# Side-chain substitutions in a minibinder against a HIT domain-containing protein

The target is a HIT domain-containing protein from the PVC group.

Target sequence: MNDCIFCKIVKGEIPSAKVYEDEQCLAFLDIGPLSWGHTLIVPKKHYERITEMPADEVAALSSVIPKLAAAVIKATDAEGLNVLQNNGRVSGQAVPHLHVHLIPRHAGDGLGYRWNAKSYPKGEMDRYHKKILGALG

Starting minibinder sequence: SPFSEDSLETFARLMAKKFDPKALEIYLAFKKNGFDYEKFKADVEKLAEEEKGTEDADEFNYYKGYFLFVAEKFVEQ

The two are predicted to dock like this:
Amino acid sequence: MNDCIFCKIVKGEIPSAKVYEDEQCLAFLDIGPLSWGHTLIVPKKHYERITEMPADEVAALSSVIPKLAAAVIKATDAEGLNVLQNNGRVSGQAVPHLHVHLIPRHAGDGLGYRWNAKSYPKGEMDRYHKKILGALG
Amino acid sequence: SPFSEDSLETFARLMAKKFDPKALEIYLAFKKNGFDYEKFKADVEKLAEEEKGTEDADEFNYYKGYFLFVAEKFVEQ
Repeated sequence: MNDCIFCKIVKGEIPSAKVYEDEQCLAFLDIGPLSWGHTLIVPKKHYERITEMPADEVAALSSVIPKLAAAVIKATDAEGLNVLQNNGRVSGQAVPHLHVHLIPRHAGDGLGYRWNAKSYPKGEMDRYHKKILGALG
Repeated sequence: SPFSEDSLETFARLMAKKFDPKALEIYLAFKKNGFDYEKFKADVEKLAEEEKGTEDADEFNYYKGYFLFVAEKFVEQ
């Protein structure tokens, strides 16, 4: 895509701090890190959302996560790690090119991960269970 | 070097097309003024403030990070 920053990084038109590359994906440091060592993994082909990406390509992208995650944890002495992939602006996807975040976590880092959990009203869990099963076919 | 005038101009044109033509104007002024990074940064931050109320504000701010990064590395060389 001509106007996608991650596509330009993949093509080498915009520089990045690369940490991994193969034929299908690229990993590099996030320029606006939530914590030191915050890393992004992107497919080289442009997909916006995970629902648009072929299953075998999702598998290829995901296969690099364990080694990269271990390296990020070791380099940052992280006590935990988020593996996060957002789909859509309302979920926090700022760049519309699919990317997996590796975010080092430390006790007291203030980043938060708690959302306001809800409880289902009577019958609503059953209703949504059936809706999802129906959507799967 | 990957931190070149060509990379900077490419990024400025990307931001101009995607968000606001002023991004290219800011780059051209940067070049004309002898690559004064502090002036460039001030101009970019002012543009970011103008974009704050838009649907694209979060995306713009991420692109801004790269714009400032590439420009900073360019002048450090």

Every structure here, and every rise or fall in binding, comes from computation and has not been checked by experiment.

1. With the starting design as the parent, what does Y62N in the binder's helix 4 do? Result: computed binding goes down, and the parent stays. Binder Tyr62 rests against target Phe6, Asp30, Ile31 and Val95 and hydrogen-bonds to Asp30. With asparagine there, the binder cannot be placed reliably on the target, so there are no new contacts to compare. A short polar side chain is probably a poor replacement for a ring on this largely hydrophobic patch.

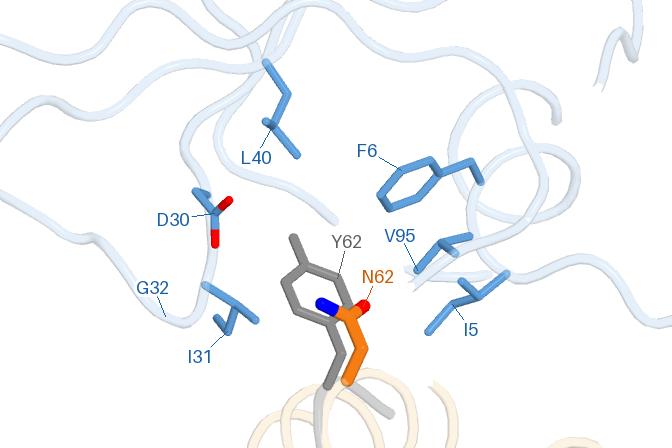
Y62N, with the old side chain in gray, the new one in orange and target residues, including Phe6, Asp30, Ile31 and Val95, in blue. Dashes in these pictures mark polar contacts in a single prediction; the discussion ignores those that don't recur across predictions.

2. What if a ring further along helix 4 becomes an acid, through F69E? Result: computed binding is about the same, and the substitution is not kept. Binder Glu69 touches target Ile31, as Phe69 does in the parent, and binder Glu59 gains a salt bridge with target Arg89. Either the phenyl ring contributes little here, or the new ion pair makes up for its loss.

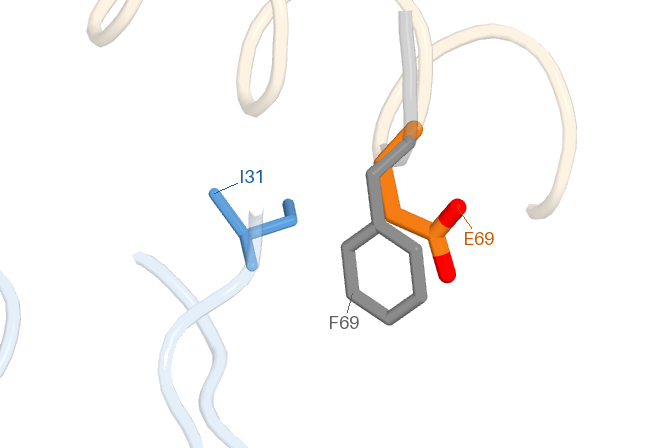
F69E beside target Ile31.

3. How does a design with both Y62F and F69I in helix 4 fare? Result: it goes down in computed binding and is set aside. No dependable bound arrangement emerges, so we cannot tell what survives of the parent's contacts, from binder Tyr62 to target Phe6, Asp30, Ile31 and Val95 and from binder Phe69 to target Ile31. Position 62 loses a hydroxyl while position 69 trades a ring for a branched chain, and either could be responsible.

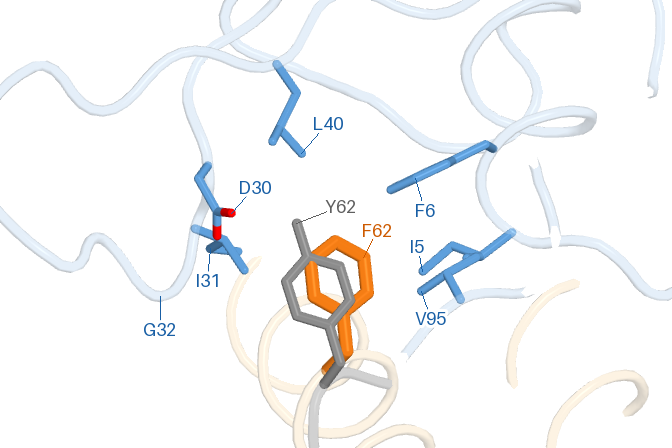
Y62F among target Phe6, Asp30, Ile31 and Val95.

4. Suppose two rings in helix 4 are exchanged for other rings, with Y63H and F69W. What follows? Result: computed binding goes up by a large margin, and this design becomes the parent. Binder Trp69 reaches target Pro15 and Ser16 as well as Ile31, the only partner of Phe69. Binder His63 stays against target Ile5 but lacks the tyrosine's hydrogen bonds to the backbone of target Asp3 and Ile5, while binder Lys18 gains one to the Asp3 backbone. A broad indole spanning two target loops is a plausible explanation, though the two substitutions cannot be credited separately.

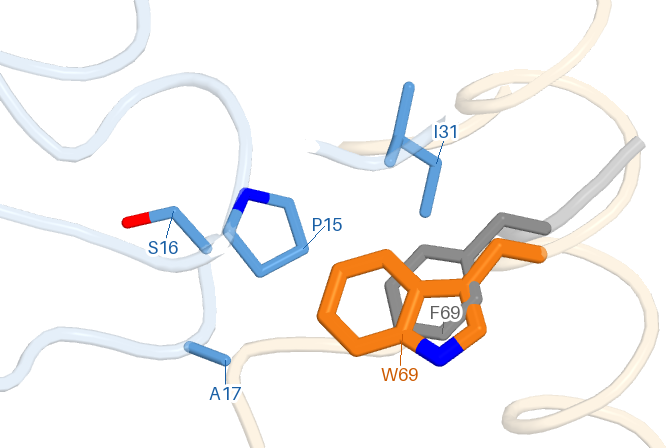
F69W with target Pro15, Ser16, Ala17 and Ile31.

5. What comes of pairing K18A in helix 1 with Y62H in helix 4? Result: computed binding goes down sharply, so neither is carried forward. Binder Ala18 has no lasting contact with the target, whereas Lys18 lies against target Asp3 and hydrogen-bonds to its backbone. Binder His62 keeps target Phe6 and Val95 and adds Ile5, but lets go of Asp30 and Ile31. Both helices give up contacts at once, and the cost could lie with either or both.

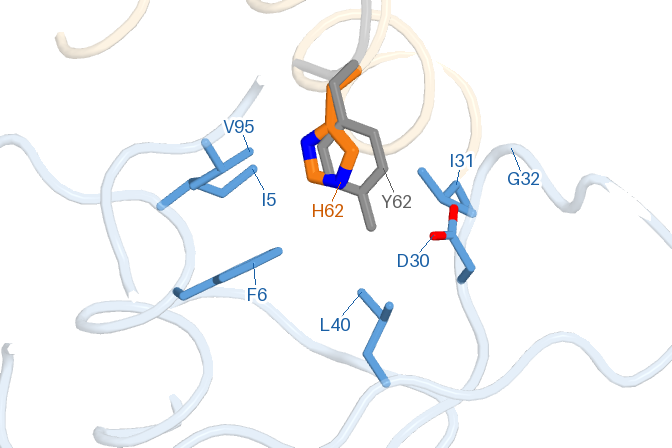
Y62H with target Ile5, Phe6, Asp30, Ile31 and Val95.

6. What would you expect from L14P in helix 1? Result: a large drop in computed binding, leaving the parent in place. Binder Leu14 lies against target Asp3, Ile5 and Lys8, while Pro14 reaches only Lys8. Binder Lys18 also loses its hydrogen bond to the target Asp3 backbone, although binder Tyr66 picks up target Ile14. The lost leucine packing is a likely cause, and proline, which has no backbone NH to donate, may disturb the helix as well.

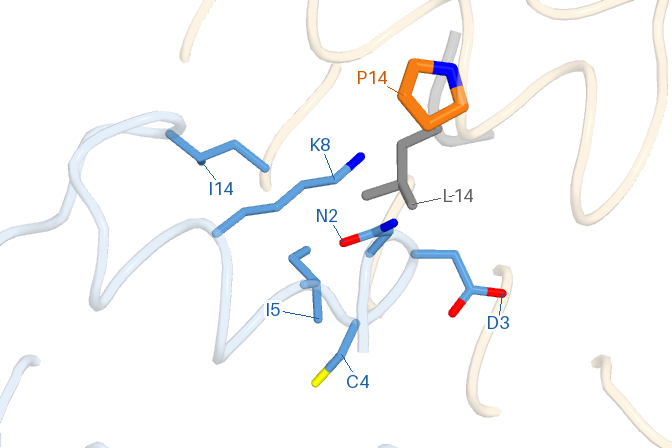
L14P near target Asp3, Ile5 and Lys8.

7. In a binder loop, E55D shortens an acid by one carbon. What is the effect? Result: computed binding holds about level, and the parent is retained. Binder Glu55 leans on target Arg89 and forms a salt bridge with it, whereas Asp55 hardly reaches it. This suggests that the ion pair is worth little, as is common for charges that water can also solvate.

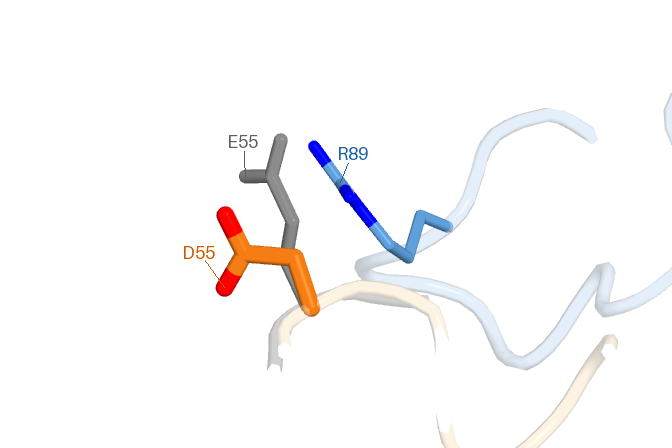
E55D beside target Arg89.

8. Back in helix 1, how does L14Q compare with the parent? Result: computed binding goes far down, and leucine stays. Binder Gln14 keeps target Lys8 but loses Asp3 and Ile5. Binder Lys18 trades its packing and backbone hydrogen bond at target Asp3 for a salt bridge, and binder Tyr66 gains target Ile14. Glutamine is comfortable in helices yet loses the same partners as proline, which points to leucine's hydrophobic fit as the important feature.

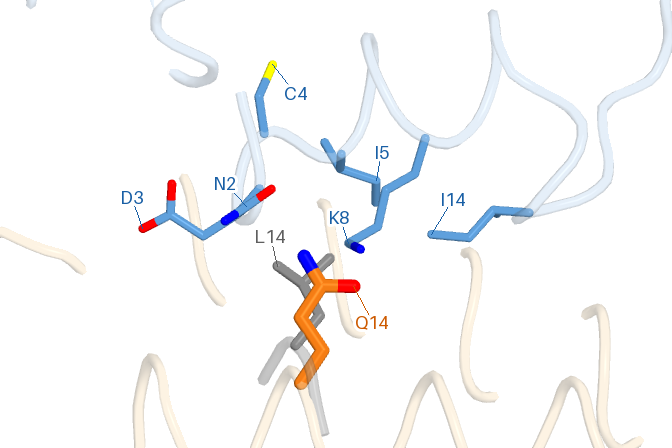
L14Q near target Asp3, Ile5 and Lys8.

9. What happens when E59Y puts a ring in place of an acid in helix 4? Result: down goes computed binding, by a wide margin, and the design is dropped. Binder Tyr59 touches target Ala94 just as Glu59 does, and the one contact lost is elsewhere, between binder Leu14 and target Ile5. The contacts do not readily explain so large a fall. Added bulk or the loss of negative charge near target Arg89 might contribute.

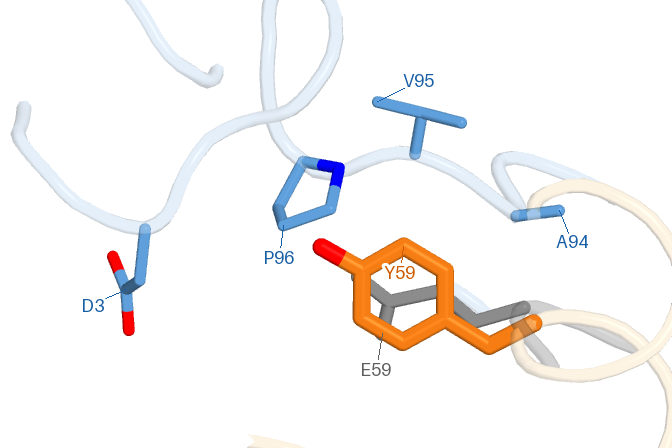
E59Y with target Asp3, Ala94, Val95 and Pro96.

10. And P2W, in the loop at the binder's N-terminus? Result: computed binding goes down, so proline is kept. Both the old and new side chains rest on target Pro15, and the much larger tryptophan finds no extra partner. Meanwhile binder Lys18 loses its hydrogen bond to the target Asp3 backbone. Proline's rigidity may help to position this loop, but the contacts leave the cause uncertain.

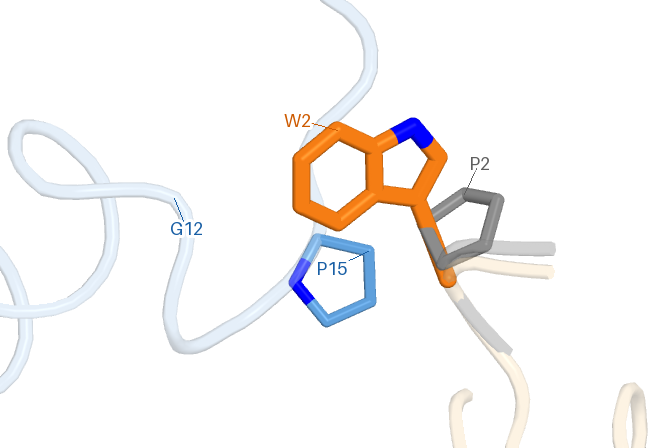
P2W near target Gly12 and Pro15.

11. Where do E59A and W69Y, both in helix 4, take the design? Result: computed binding goes down steeply, and the parent stands. Binder Ala59 only grazes target Ala94, against which Glu59 packs. Binder Tyr69 holds target Ile31 but gives up the tryptophan's contacts with Pro15 and Ser16, and the hydrogen bond from binder Lys18 to the target Asp3 backbone disappears. Two smaller side chains cover less of the target, which probably matters, though their shares are unknown.

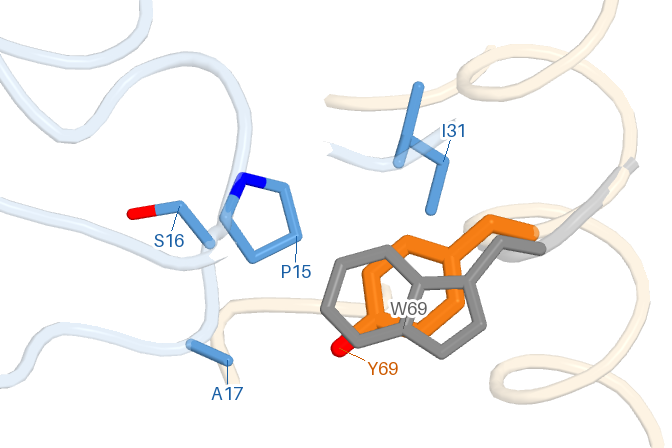
W69Y with target Pro15, Ser16, Ala17 and Ile31.

12. What if helix 1 becomes more hydrophobic, with T10V and K18L? Result: no real change in computed binding, and neither is adopted. Binder Val10 meets target Lys8 as Thr10 does. Binder Leu18 scarcely reaches target Asp3 and lacks the lysine's hydrogen bond to its backbone, while binder Glu59 gains a salt bridge with target Arg89. That hydrogen bond therefore looks dispensable, unless the other changes happen to offset its loss.

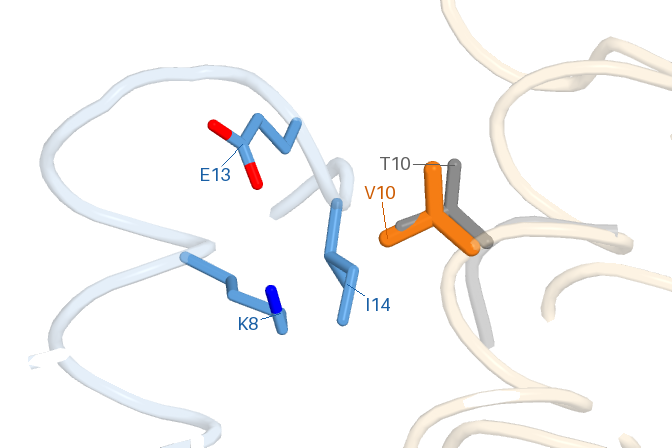
T10V near target Lys8, Glu13 and Ile14.

13. D58Y and E59V replace neighboring acids in helix 4. How does that turn out? Result: the design goes far down in computed binding, and both acids remain. Binder Tyr58 settles against target Ala94, which Asp58 only brushes, and binder Val59 keeps the glutamate's contact with the same alanine. Binder Lys18 loses its hold on target Asp3. This is another large fall in a design lacking Glu59, which hints that the acid matters, although D58Y could also be responsible.

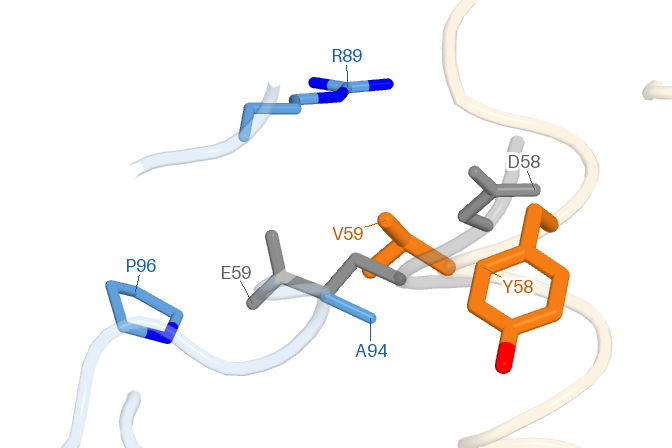
D58Y and E59V with target Arg89, Ala94 and Pro96.

14. What does T10V in helix 1 do by itself? Result: computed binding stays about where it was, and so the parent is unchanged. Valine has nearly the shape of threonine, with a methyl in place of the hydroxyl, and either one rests against target Lys8. The hydroxyl appears unimportant here. Since T10V is neutral alone, K18L is probably close to neutral in design 12 as well.

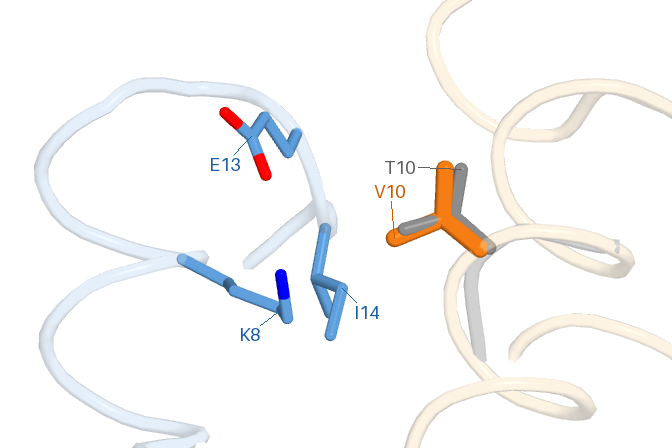
T10V with target Lys8, Glu13 and Ile14.

15. How does the target respond to Y66H in the binder's helix 4? Result: computed binding goes up, making this design the parent. Binder Tyr66 packs against target Ile5, Ile9 and Ile31; His66 keeps only Ile5 but hydrogen-bonds to the backbone of target Pro15. Binder Trp69 adds target Ala17, while binder Tyr62 loses its packing and hydrogen bond with target Asp30. A compact polar ring that satisfies a loop backbone seems to suit this spot, and the bond to Asp30 is apparently not essential.

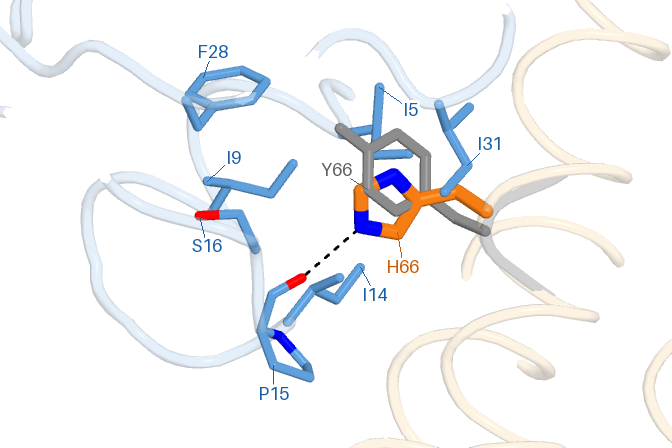
Y66H among target Ile5, Ile9, Pro15 and Ile31.

16. What about K18N, a shorter, uncharged side chain in helix 1? Result: computed binding is essentially unchanged, and lysine stays. Binder Asn18 preserves the hydrogen bond to the target Asp3 backbone and shifts its packing from Asp3 to target Asn2. Binder Tyr62 regains target Asp30 and binder His63 adds target Phe6, but binder Thr10 and His66 lose target Lys8 and Ile5, respectively. These shifts may balance, and position 18 again seems not to need a positive charge.

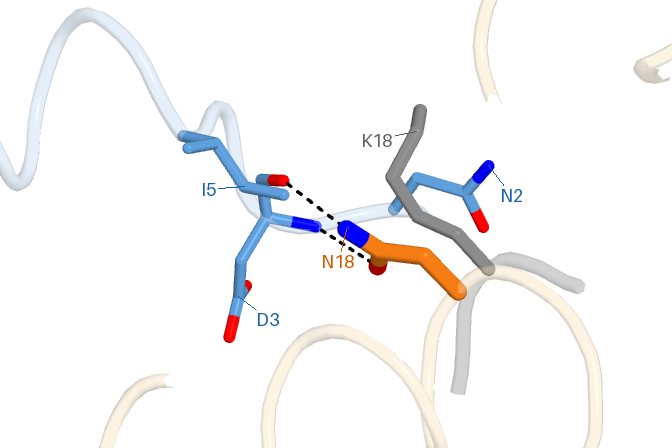
K18N near target Asn2, Asp3 and Ile5.

17. G65K gives a side chain to a helix 4 position that has none. What do you predict? Result: up goes computed binding, and this design takes over as the parent. Binder Gly65 makes only glancing contact with target Ile31, whereas Lys65 lies against it. The lysine's methylene groups can supply nonpolar surface while its charged tip stays in water. Replacing a flexible glycine may also steady the helix, and this comparison cannot separate the two effects.

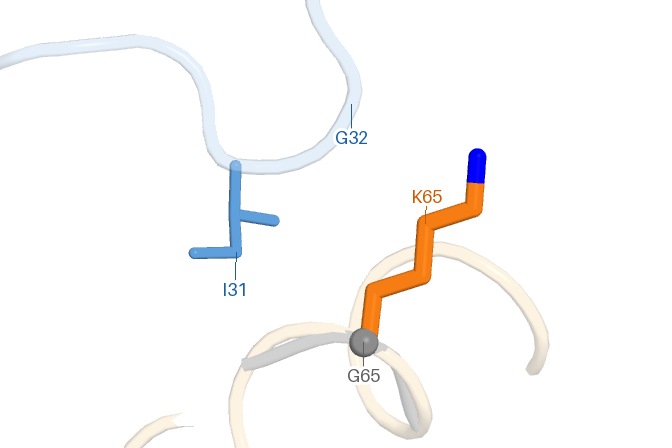
G65K beside target Ile31 and Gly32.

18. What follows from F11L, an aromatic-to-aliphatic exchange in helix 1? Result: computed binding is much the same, so phenylalanine is retained. Binder Phe11 touches target Ile5 and Ile14, and Leu11 only Ile14. Around it, binder Thr10 gains target Ile14, binder Lys65 gains target Gly32, and binder Trp69 picks up target Pro15 while losing Ala17. A smaller hydrophobic residue seems tolerable, perhaps because the rest of the interface adjusts.

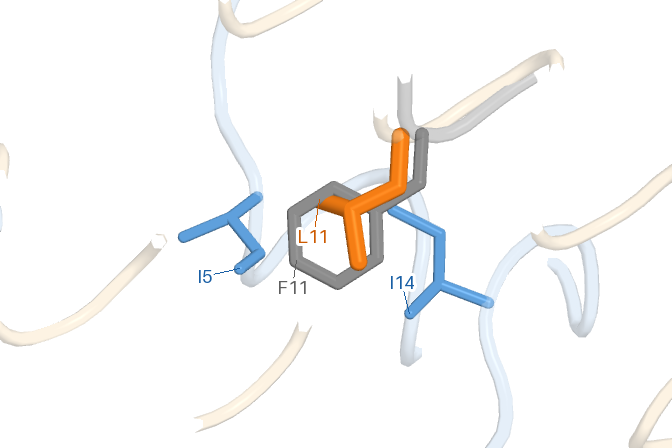
F11L with target Ile5 and Ile14.

19. What if E55Q turns the acid in the binder's loop into an amide? Result: computed binding neither rises nor falls appreciably, and the parent stays. The salt bridge from binder Glu55 to target Arg89 gives way to packing and hydrogen bonds between Gln55 and that arginine, one of them involving backbone. Taken with E55D, this suggests that the design depends little on an ion pair at this position.

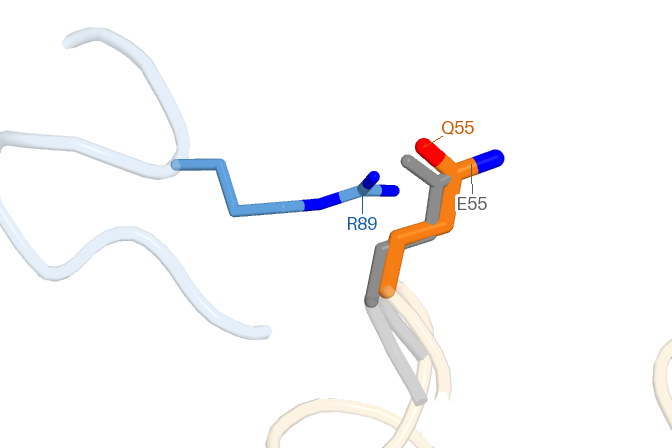
E55Q beside target Arg89.

The best of the series is design 17, which carries Y63H, G65K, Y66H and F69W. Its computed binding is far above that of the starting design, and its interface is predicted with confidence.

Final sequence: SPFSEDSLETFARLMAKKFDPKALEIYLAFKKNGFDYEKFKADVEKLAEEEKGTEDADEFNYHKKHFLWVAEKFVEQ

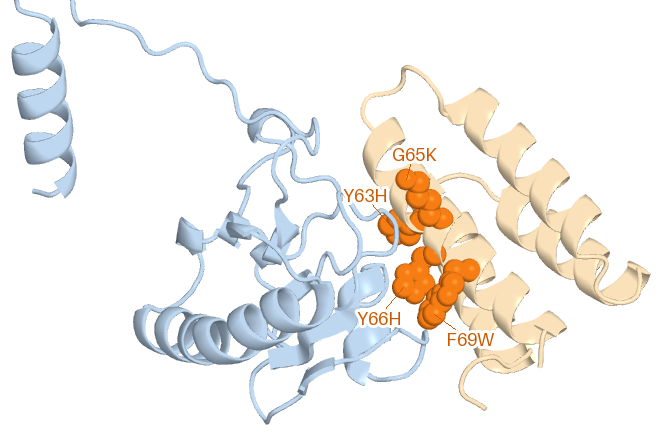
The whole final complex, with the target in pale blue, the binder in pale orange and the side chains that differ from the start as orange spheres.

So what does this target want from a binder? The predictions favor a helix 4 that lays rings across the nonpolar surface around target Ile5, Phe6 and Ile31. They favor tyrosine at binder position 62, against target Phe6, Ile31 and Val95, and histidine at binder position 66, where it can hydrogen-bond to the target Pro15 backbone. Lysine is preferred to glycine at binder position 65, next to target Ile31. Binder His63 and Trp69 are favored as a pair, the first on target Ile5 and the second spanning target Ser16, Ala17 and Ile31.

The predictions also favor keeping binder Leu14 against target Asp3, Ile5 and Lys8, binder Pro2 on target Pro15, and binder Glu59 by target Ala94 and Pro96, although the reason for the glutamate is unclear. Binder Phe3 and Val70 also touch target Pro15 but are never varied. Binder positions 10, 11, 18 and 55 accept the replacements tried with little computed effect.

What the predictions disfavor is proline or glutamine at binder position 14, tryptophan at 2 and tyrosine at 59. Every design that replaces binder Tyr62 or Glu59 goes down in computed binding, though most of those carry a second substitution. Individual hydrogen bonds and salt bridges to target Asp3, Asp30 and Arg89 can be lost without a computed penalty, so they appear to matter less than a close fit to the target's hydrophobic surface.